Student: The target is a DUF413 domain-containing protein from Gammaproteobacteria, possibly just one domain of it: MKTEIRKGVSQFYDDANFPRGFNRSGEFSVAESNILTDYGLTLKKLADGSLMPENPEEKQFADVCAQKLEAETQVERAWQKYISLTTTPKKFQSIYGSHRPNDDFEYSSSDDLDDL

The starting minibinder is: GPLAALLRRIRPKLRDLERRKIDAFRKYIFYKIAAEITGSEEAALDAEYNYDLGNNLTYRFERLARFYIIVLRAYIASQ

Computed backbone of the complex, before any changes:
């Protein structure tokens, strides 16, 4: 896939929510998984405003995240799906309670310096 | 002081990265052996994923550890 969106400084993982990776979770295609892995750090920063868009594709992505536009691209749809699946706290159901036994969820960011 | 506060914020992040790194490589070894013994393609995919995850966590741990050492040296120099 060709895109002007900048790759993340490192690969994006969410091992807390997807312990076998994105594409083997049953929720994402291979294409969607590759988008999240390669661009997810950049997408996160564009979505939360910590990275300013540098091109029209990034600007559109930020506008979609700000709900000014509807999602159109594979990248935009993949990110919206990821957010939908990971921002629903009611999904934590197990015999033993939470799948995360401690409070380190906030430490799972792939860009660990940005959270300081 | 602010350097001491920064050190306190970094330490739990380092511990978390270390724990997750170790866990990923333990899973890698388990699934690598399982794939070798059984020929399972699923085990081979789980091994590959955990190897790549472990390498990512190692990179992140080392990057944060280097920053921690820089801050620690500044803190010591400020005493």
């Amino acid at each position: 896939m060709k895109t002007e969106i900048r790759k993340g400084v490192s690969q994006f993982y969410d091992d807390a929510n997807f312990p076998r990776g994105f594409n083997r979770s049953g929720e994402f295609s291979v294409a969607e998984s590759n988008i999240l892995t390669d661009y997810g750090l950049t997408l996160k920063k564009l979505a939360d405003g910590s990275l300013m868009p540098e091109n029209p594709e990034e600007k559109q992505f930020a506008d979609v995240c700000a709900q000014k536009l509807e999602a159109e691209t594979q990248v935009e749809r993949a990110w919206q799906k990821y957010i939908s699946l990971t921002t629903t706290p009611k999904k934590f159901q197990s015999i033993y309670g939470s799948h995360r036994p401690n409070d380190d969820f906030e430490y799972s960011s792939s860009d660990d310096l940005d959270d300081l | 002081g602010p350097l001491a506060a920064l050190l306190r914020r970094i330490r739990p992040k380092l511990r978390d990265l270390e724990r997750r790194k170790i866990d990923a490589f333990r899973k890698y070894i388990f699934y690598k052996i399982a794939a070798e013994i059984t020929g399972s393609e699923e085990a081979a995919l789980d091994a590959e994923y955990n190897y790549d995850l472990g390498n990512n966590l190692t990179y992140r741990f080392e990057r944060l550890a280097r920053f921690y050492i820089i801050v620690l040296r500044a803190y010591i120099a400020s005493q």

Where do they meet?

Tutor: The binder's second helix lies across a mostly loop-built patch that includes target Gln11, Tyr13, Asp15 and Phe18 through Arg24. Both its first and second helices also touch the target's acidic C-terminal tail, from Ser109 to Leu116. All structures and binding effects here are model predictions, not experimental findings. Each design is compared with the incumbent, the best so far, which is initially the starting sequence.

Student: Would Leu6Ile+Arg19Tyr+Asp46Glu+Leu53Ser be predicted to engage the target better than the incumbent?

Tutor: No, the incumbent is predicted to bind far better, and the variant has no reliable pose. Binder Asp46 forms salt bridges with target Arg20 and Arg24, and binder Leu53 rests on target Tyr13 and Asp15. Glutamate keeps the charge but lengthens the reach, while serine removes nonpolar surface. Either could matter more than positions 6 and 19, which contribute little contact.

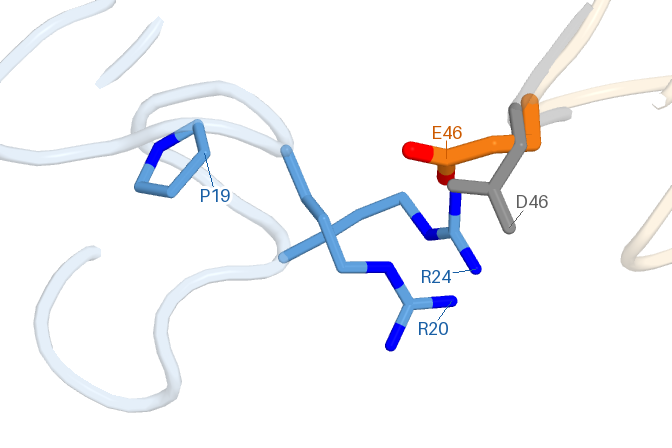
Asp46Glu is overlaid on the incumbent's pose near target Pro19, Arg20 and Arg24, with the old side chain gray, the new one orange and target residues blue. Throughout, dashed lines are the polar contacts of just the one model drawn; the description keeps to bonds found in a majority of the models.

Student: Is Asp16Trp+Leu17Tyr+Arg19Leu+Leu45Gln likely to hurt the interaction?

Tutor: Yes, predicted binding falls sharply, with no dependable placement. Binder Leu17 sits against target Asp112, and binder Leu45 against target Arg24. Two bulky rings may crowd the tail, and glutamine may suit arginine's hydrocarbon stem less well than leucine does.

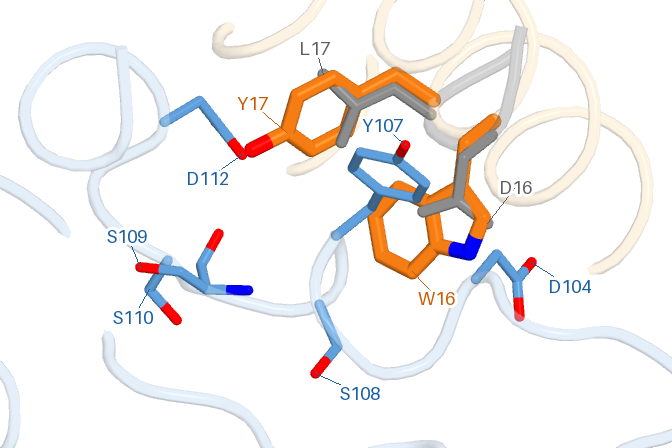
Asp16Trp and Leu17Tyr are overlaid near target Tyr107, Ser108 and Asp112.

Student: In what direction, if any, would Leu17Lys+Glu42Leu move predicted binding?

Tutor: Steeply downward, and the pose becomes uncertain. Binder Glu42 pairs with target Arg20 and Arg24, which neutral leucine cannot do. That is a plausible cause, though the lysine also alters the contact with target Asp112.

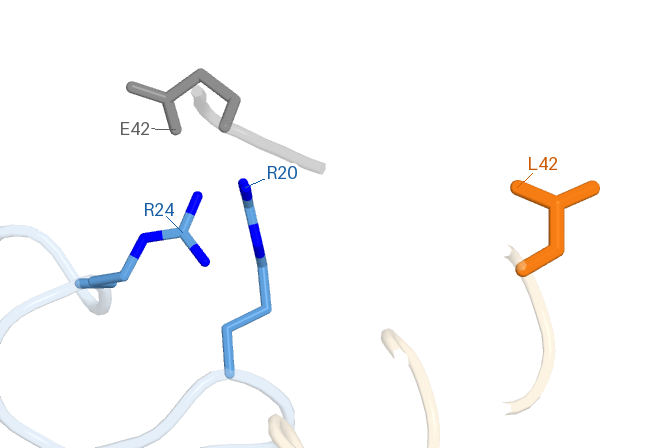
Glu42Leu is overlaid beside target Arg20 and Arg24.

Student: Compared with the incumbent, does Leu53Arg+Asn56Tyr improve predicted binding?

Tutor: No, it declines greatly, leaving no trustworthy pose. Binder Leu53 and Asn56 both lie against target Tyr13, and Asn56 hydrogen-bonds to the backbone of target Gln11. Arginine might seem a match for target Asp15, but two larger side chains may simply not fit here.

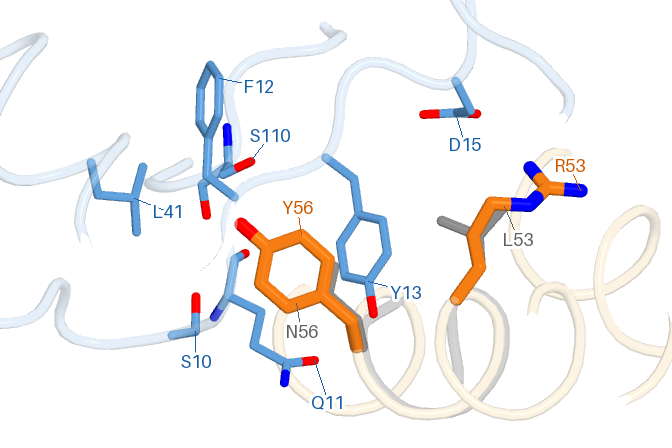
Leu53Arg and Asn56Tyr are overlaid near target Gln11, Tyr13 and Asp15.

Student: What does Arg9Gln+Lys13Ile+Tyr49His+Leu53Val do to the predicted strength of the complex?

Tutor: It weakens it greatly, and no clear arrangement emerges. Binder Tyr49 nestles among target Tyr13, Pro19, Arg20 and Gly21, and hydrogen-bonds to the backbone of target Phe18. A smaller, more polar histidine and a shorter valine probably leave this patch underfilled. The other changes affect contacts with target Leu116.

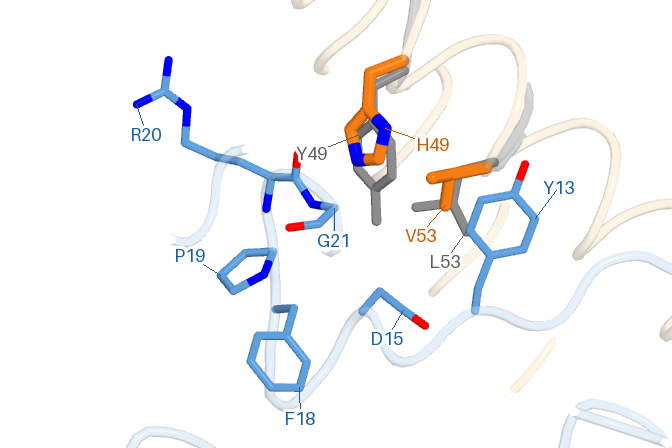
Tyr49His and Leu53Val are overlaid near target Tyr13, Asp15 and Pro19.

Student: Would the predictions prefer Asp16Asn+Asp46Ala+Arg60Asp+Arg63Asn over the incumbent?

Tutor: No, they strongly favor the incumbent, and cannot place the variant with confidence. Binder Asp46 pairs with target Arg20 and Arg24, binder Arg60 with target Asp112, and binder Arg63 with target Asp111. The new side chains can sustain none of these salt bridges, so it is unclear which loss matters.

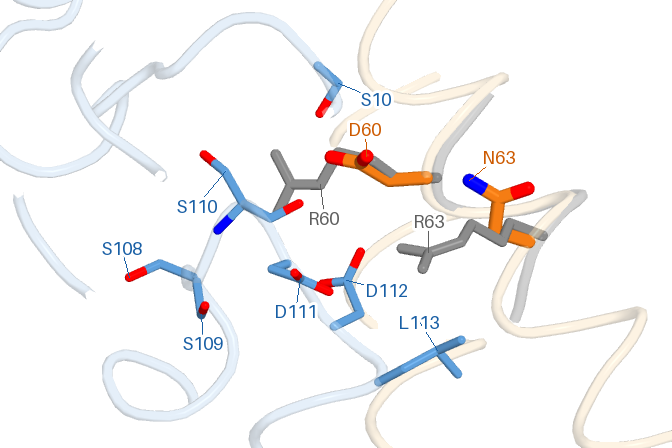
Arg60Asp and Arg63Asn are overlaid near target Ser109, Asp111 and Asp112.

Student: Is Leu45Phe+Tyr49Gln expected to harm binding?

Tutor: Yes, severely, with no convincing pose predicted. Glutamine can hydrogen-bond, but lacks the flat ring that binder Tyr49 sets against target Tyr13 and Pro19. Phenylalanine also adds bulk beside target Arg24, so the effects cannot be separated.

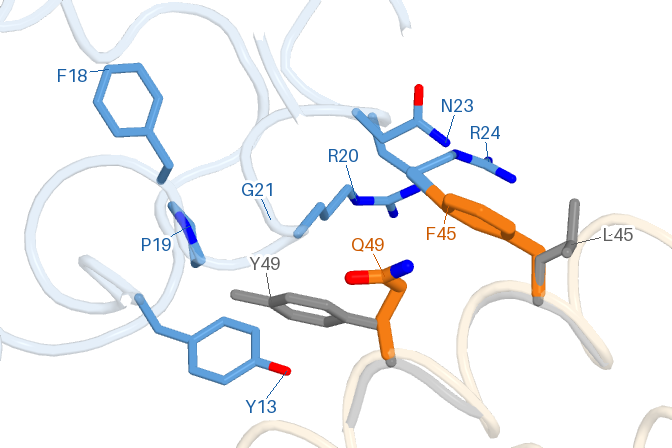
Leu45Phe and Tyr49Gln appear with target Tyr13, Pro19, Arg20 and Arg24.

Student: Which way would Glu42Gln+Tyr49Glu+Tyr59Gln+Leu64Ile move computed binding?

Tutor: Far downward, without a settled pose. Binder position 42 loses the charge that pairs with target Arg20 and Arg24, while position 49 trades its ring for a carboxylate that would be costly to bury. Binder Tyr59 and Leu64 only graze the target, making them weaker suspects.

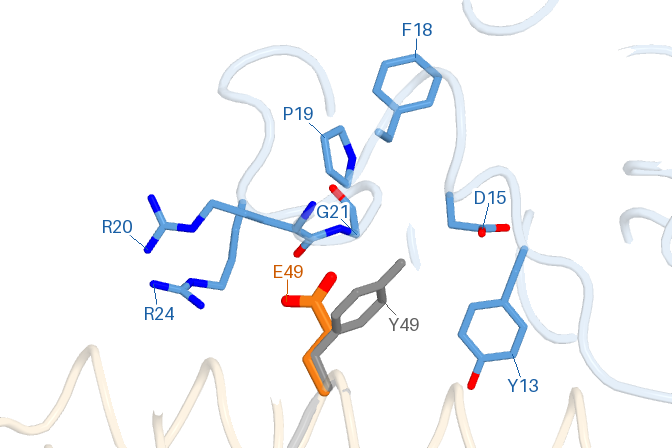
Tyr49Glu is overlaid among target Tyr13, Pro19, Arg20 and Gly21.

Student: Does Asp16Phe+Leu45Ile+Tyr49Asp+Asp52Met improve on the incumbent's predicted binding?

Tutor: No, it falls well below, and the placement is unresolved. Despite target Arg20 nearby, a short, charged aspartate probably cannot replace the broad packing of binder Tyr49. Methionine, at a position that only brushes target Tyr13, does not rescue the combination.

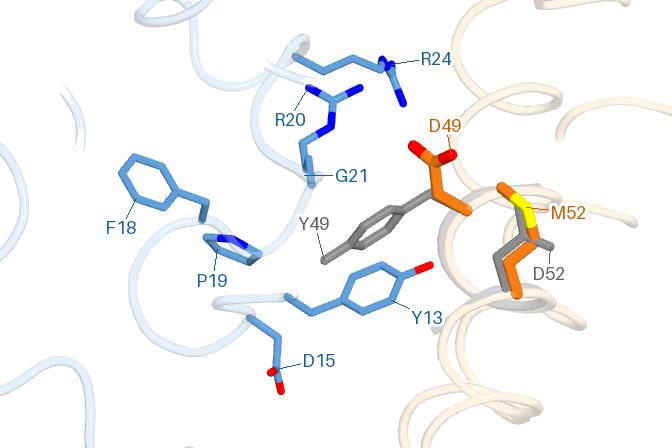
Tyr49Asp and Asp52Met are overlaid near target Tyr13, Pro19 and Arg20.

Student: What does Arg9Ile+Leu45Ile+Asp52Tyr+Leu53Lys do to the modelled complex?

Tutor: It is predicted to be much weaker, with no firm pose. Lysine puts a charge where binder Leu53 covers target Tyr13 and Asp15, and tyrosine adds bulk next door. Serine, arginine, valine and lysine at 53 all appear in much weaker predictions, suggesting that leucine fits well, though none comes alone.

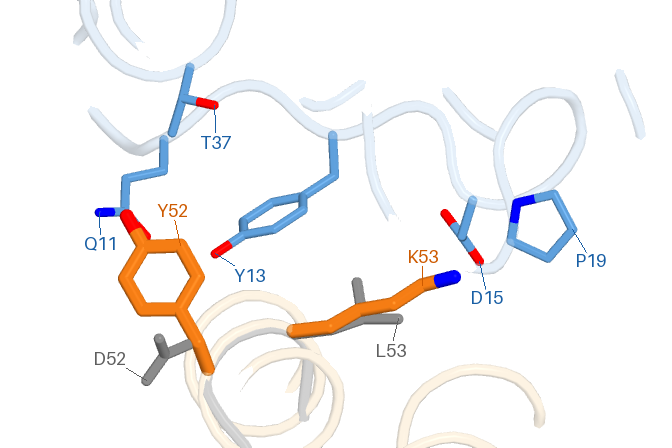
Asp52Tyr and Leu53Lys are overlaid near target Gln11, Tyr13 and Asp15.

Student: Would Leu6His+Lys13Met+Asp16Pro+Tyr59Trp be favored for engaging the target?

Tutor: No, the incumbent is predicted to bind much better, and the variant's position is uncertain. Binder Lys13 leans on target Leu116, while the other changed residues make only glancing contact. Those contacts explain little, but proline lacks a backbone NH and may disrupt the binder's first helix.

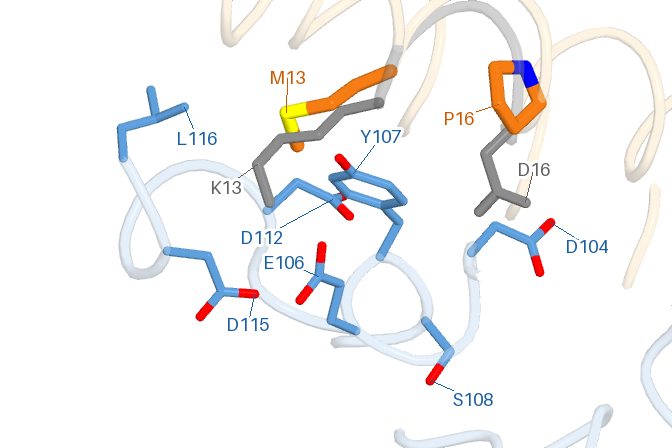
Lys13Met and Asp16Pro are overlaid near target Ser108, Asp112 and Leu116.

Student: Is Lys13Glu+Asp16Pro+Tyr49Trp+Phe67Asp likely to hurt the interaction?

Tutor: Yes, predicted binding drops heavily and the pose shifts. Binder Glu13 lands near the like charge of target Asp112, and Asp67 gives up phenylalanine's packing on target Leu113 and Leu116. Trp49 still covers the loop patch, but without the hydrogen bond to target Phe18. Binder Glu42 also loses its bridge to target Arg24, and further tail contacts go. With proline present too, tryptophan cannot be judged separately.

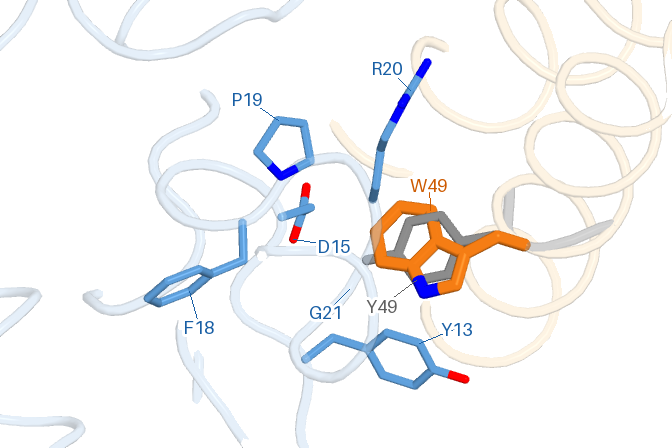
Tyr49Trp appears in the new pose among target Tyr13, Asp15, Pro19 and Arg20.

Student: In what direction would Glu42Tyr+Leu45Asp+Tyr49Lys+Asn56Tyr move predicted binding?

Tutor: Sharply downward, with no credible pose. These binder positions all touch the loop patch. Glu42's charge, Leu45's nonpolar surface, Tyr49's ring and Asn56's small amide disappear together, and the lysine may repel target Arg20.

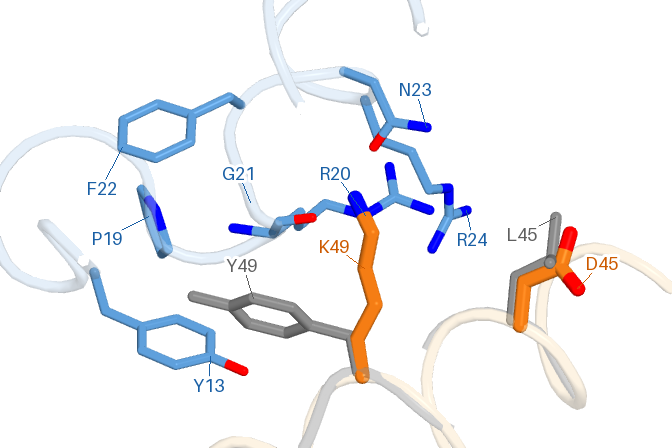
Leu45Asp and Tyr49Lys are overlaid near target Tyr13, Arg20 and Arg24.

Student: Compared with the incumbent, does Arg60Glu+Phe67Leu improve predicted binding?

Tutor: Yes, it improves, and this design becomes the incumbent. Binder Arg60 had held target Ser109, Ser110 and Asp112; Glu60 instead packs against target Ser10 and hydrogen-bonds to it. Leu67 keeps none of phenylalanine's steady contact with target Leu113 and Leu116. As the pose shifts, binder Ile10, Lys13 and Leu17 release the tail, and binder Asn56 gains packing on target Gln11. I infer that a closer fit to the loop outweighs the tail contacts, though neither change can take sole credit.

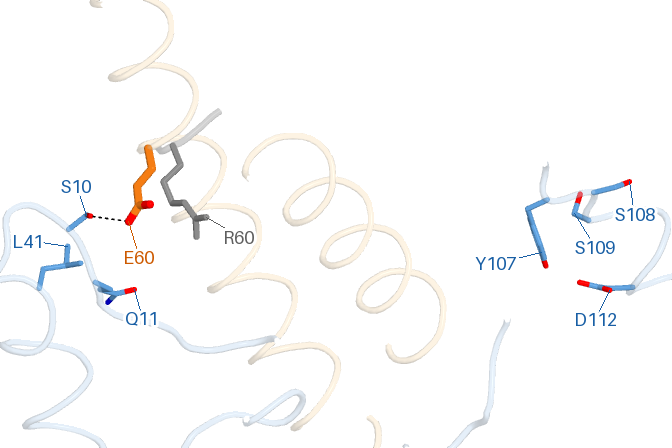
Arg60Glu appears with target Ser10, Gln11, Ser109 and Asp112.

Student: With those changes carried forward, what does Lys21Met+Glu62Arg do to the predicted strength of the complex?

Tutor: Nothing notable, so the incumbent stays. Neither binder position touches the target consistently, before or after, which probably explains why altering their charges matters so little.

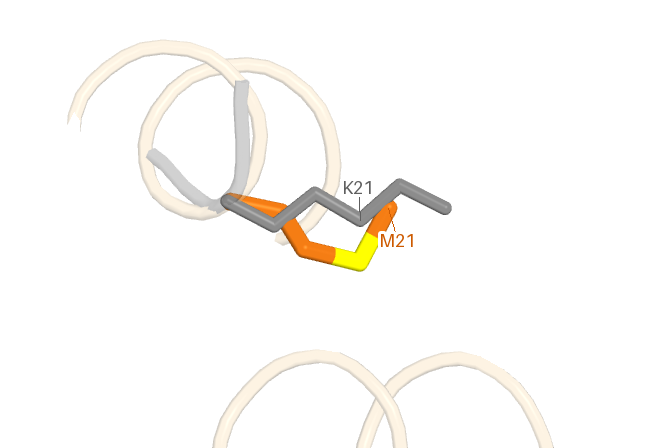
Lys21Met is shown with no target residue close enough to be drawn.

Student: Would the predictions prefer Arg19Ile+Arg20Lys over the incumbent?

Tutor: No, the incumbent is predicted to bind far better. Binder Arg20 forms a salt bridge with target Asp15, whereas Lys20 makes no lasting contact and the pose shifts. Position 19 has no stable contact either way. Charge alone seems insufficient, perhaps because arginine's reach and forked tip are needed, although an indirect effect of isoleucine remains possible.

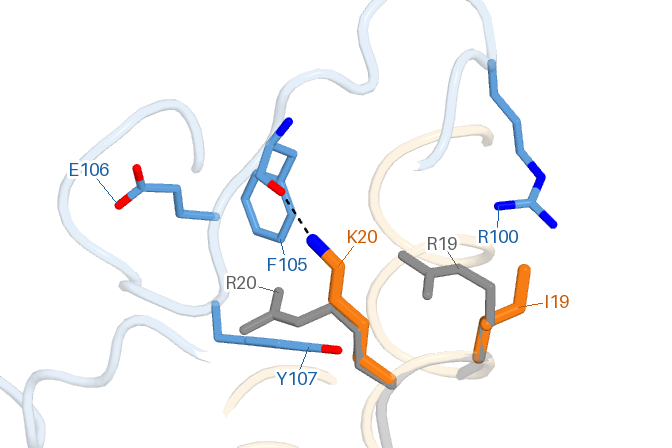
Arg19Ile and Arg20Lys appear in the new pose near target Arg100, Phe105, Glu106 and Tyr107.

Student: Is Glu42Leu+Asn56Phe expected to hurt the interaction?

Tutor: Yes, the predicted loss is large. Binder Leu42 only skims target Arg24, where glutamate bridged to both it and target Arg20. Phe56 still meets target Tyr13 but loses asparagine's hydrogen bond to the Gln11 backbone. The pose shifts, undoing binder Leu45's packing on target Arg24 and the hydrogen bonds from binder Tyr49 and Glu60. The replaced polar groups probably help hold the helix in register.

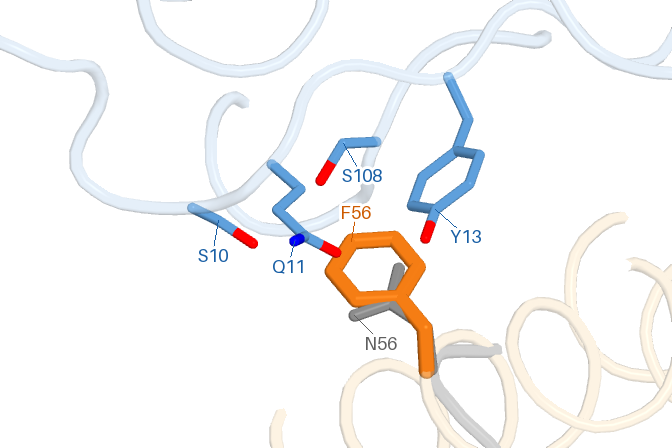
Asn56Phe appears in the new pose near target Ser10, Gln11 and Tyr13.

Student: Which way would Asp16Glu+Arg26Tyr+Tyr49Phe+Tyr59Phe move predicted binding?

Tutor: Upward, so this design becomes the incumbent. Binder Phe49 loses the hydrogen bond to target Phe18 but keeps the packing on target Tyr13, Pro19, Arg20 and Gly21, suggesting that the ring matters more than the hydroxyl. Binder Phe59 rests on target Ser10 as the tyrosine does in the previous incumbent, and positions 16 and 26 stay without regular contact. The contacts do not explain the gain, and no single change is isolated.

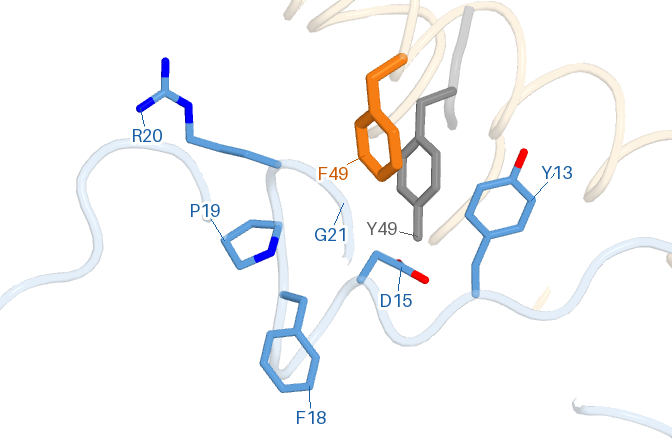
Tyr49Phe appears among target Tyr13, Phe18, Pro19, Arg20 and Gly21.

Student: Which design is best overall?

Tutor: The one carrying Asp16Glu+Arg26Tyr+Tyr49Phe+Tyr59Phe+Arg60Glu+Phe67Leu. It is predicted to bind far better than the start, with a confidently modelled interface: GPLAALLRRIRPKLRELERRKIDAFYKYIFYKIAAEITGSEEAALDAEFNYDLGNNLTFEFERLARLYIIVLRAYIASQ

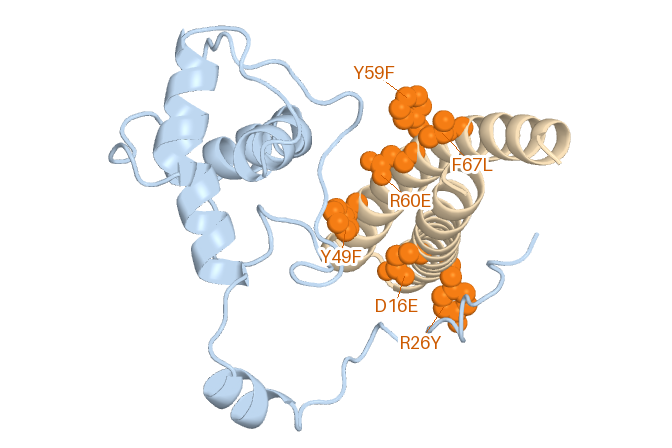
The whole final complex has the target in pale blue, the binder in pale orange and the side chains that differ from the start as orange spheres.

Student: So what does this target want from a binder?

Tutor: The predictions favor a helix fitted along the target's loop patch from Val9 to Arg24. At its center, they favor a six-membered aromatic ring at binder position 49, against target Tyr13 and Pro19 through Gly21. Leucines flank it, at 45 on target Arg24 and at 53 on target Tyr13 and Asp15.

Polar contacts surround that core. Binder Glu42 and Asp46 pair with target Arg20 and Arg24, binder Arg20 reaches target Asp15, and binder Asn56 bonds to the backbone of target Gln11. Further along, binder Phe59 and Glu60 meet target Ser10, and binder Arg63 rests on target Val9. Holding the acidic tail appears unnecessary.

The predictions disfavor designs that remove the acids at binder 42 or 46, put small polar or charged residues at 49, replace Leu53, enlarge Asn56, swap Arg20 for lysine or insert proline into the first helix. Because the changes always come in combination, these are patterns across designs rather than verdicts on single residues.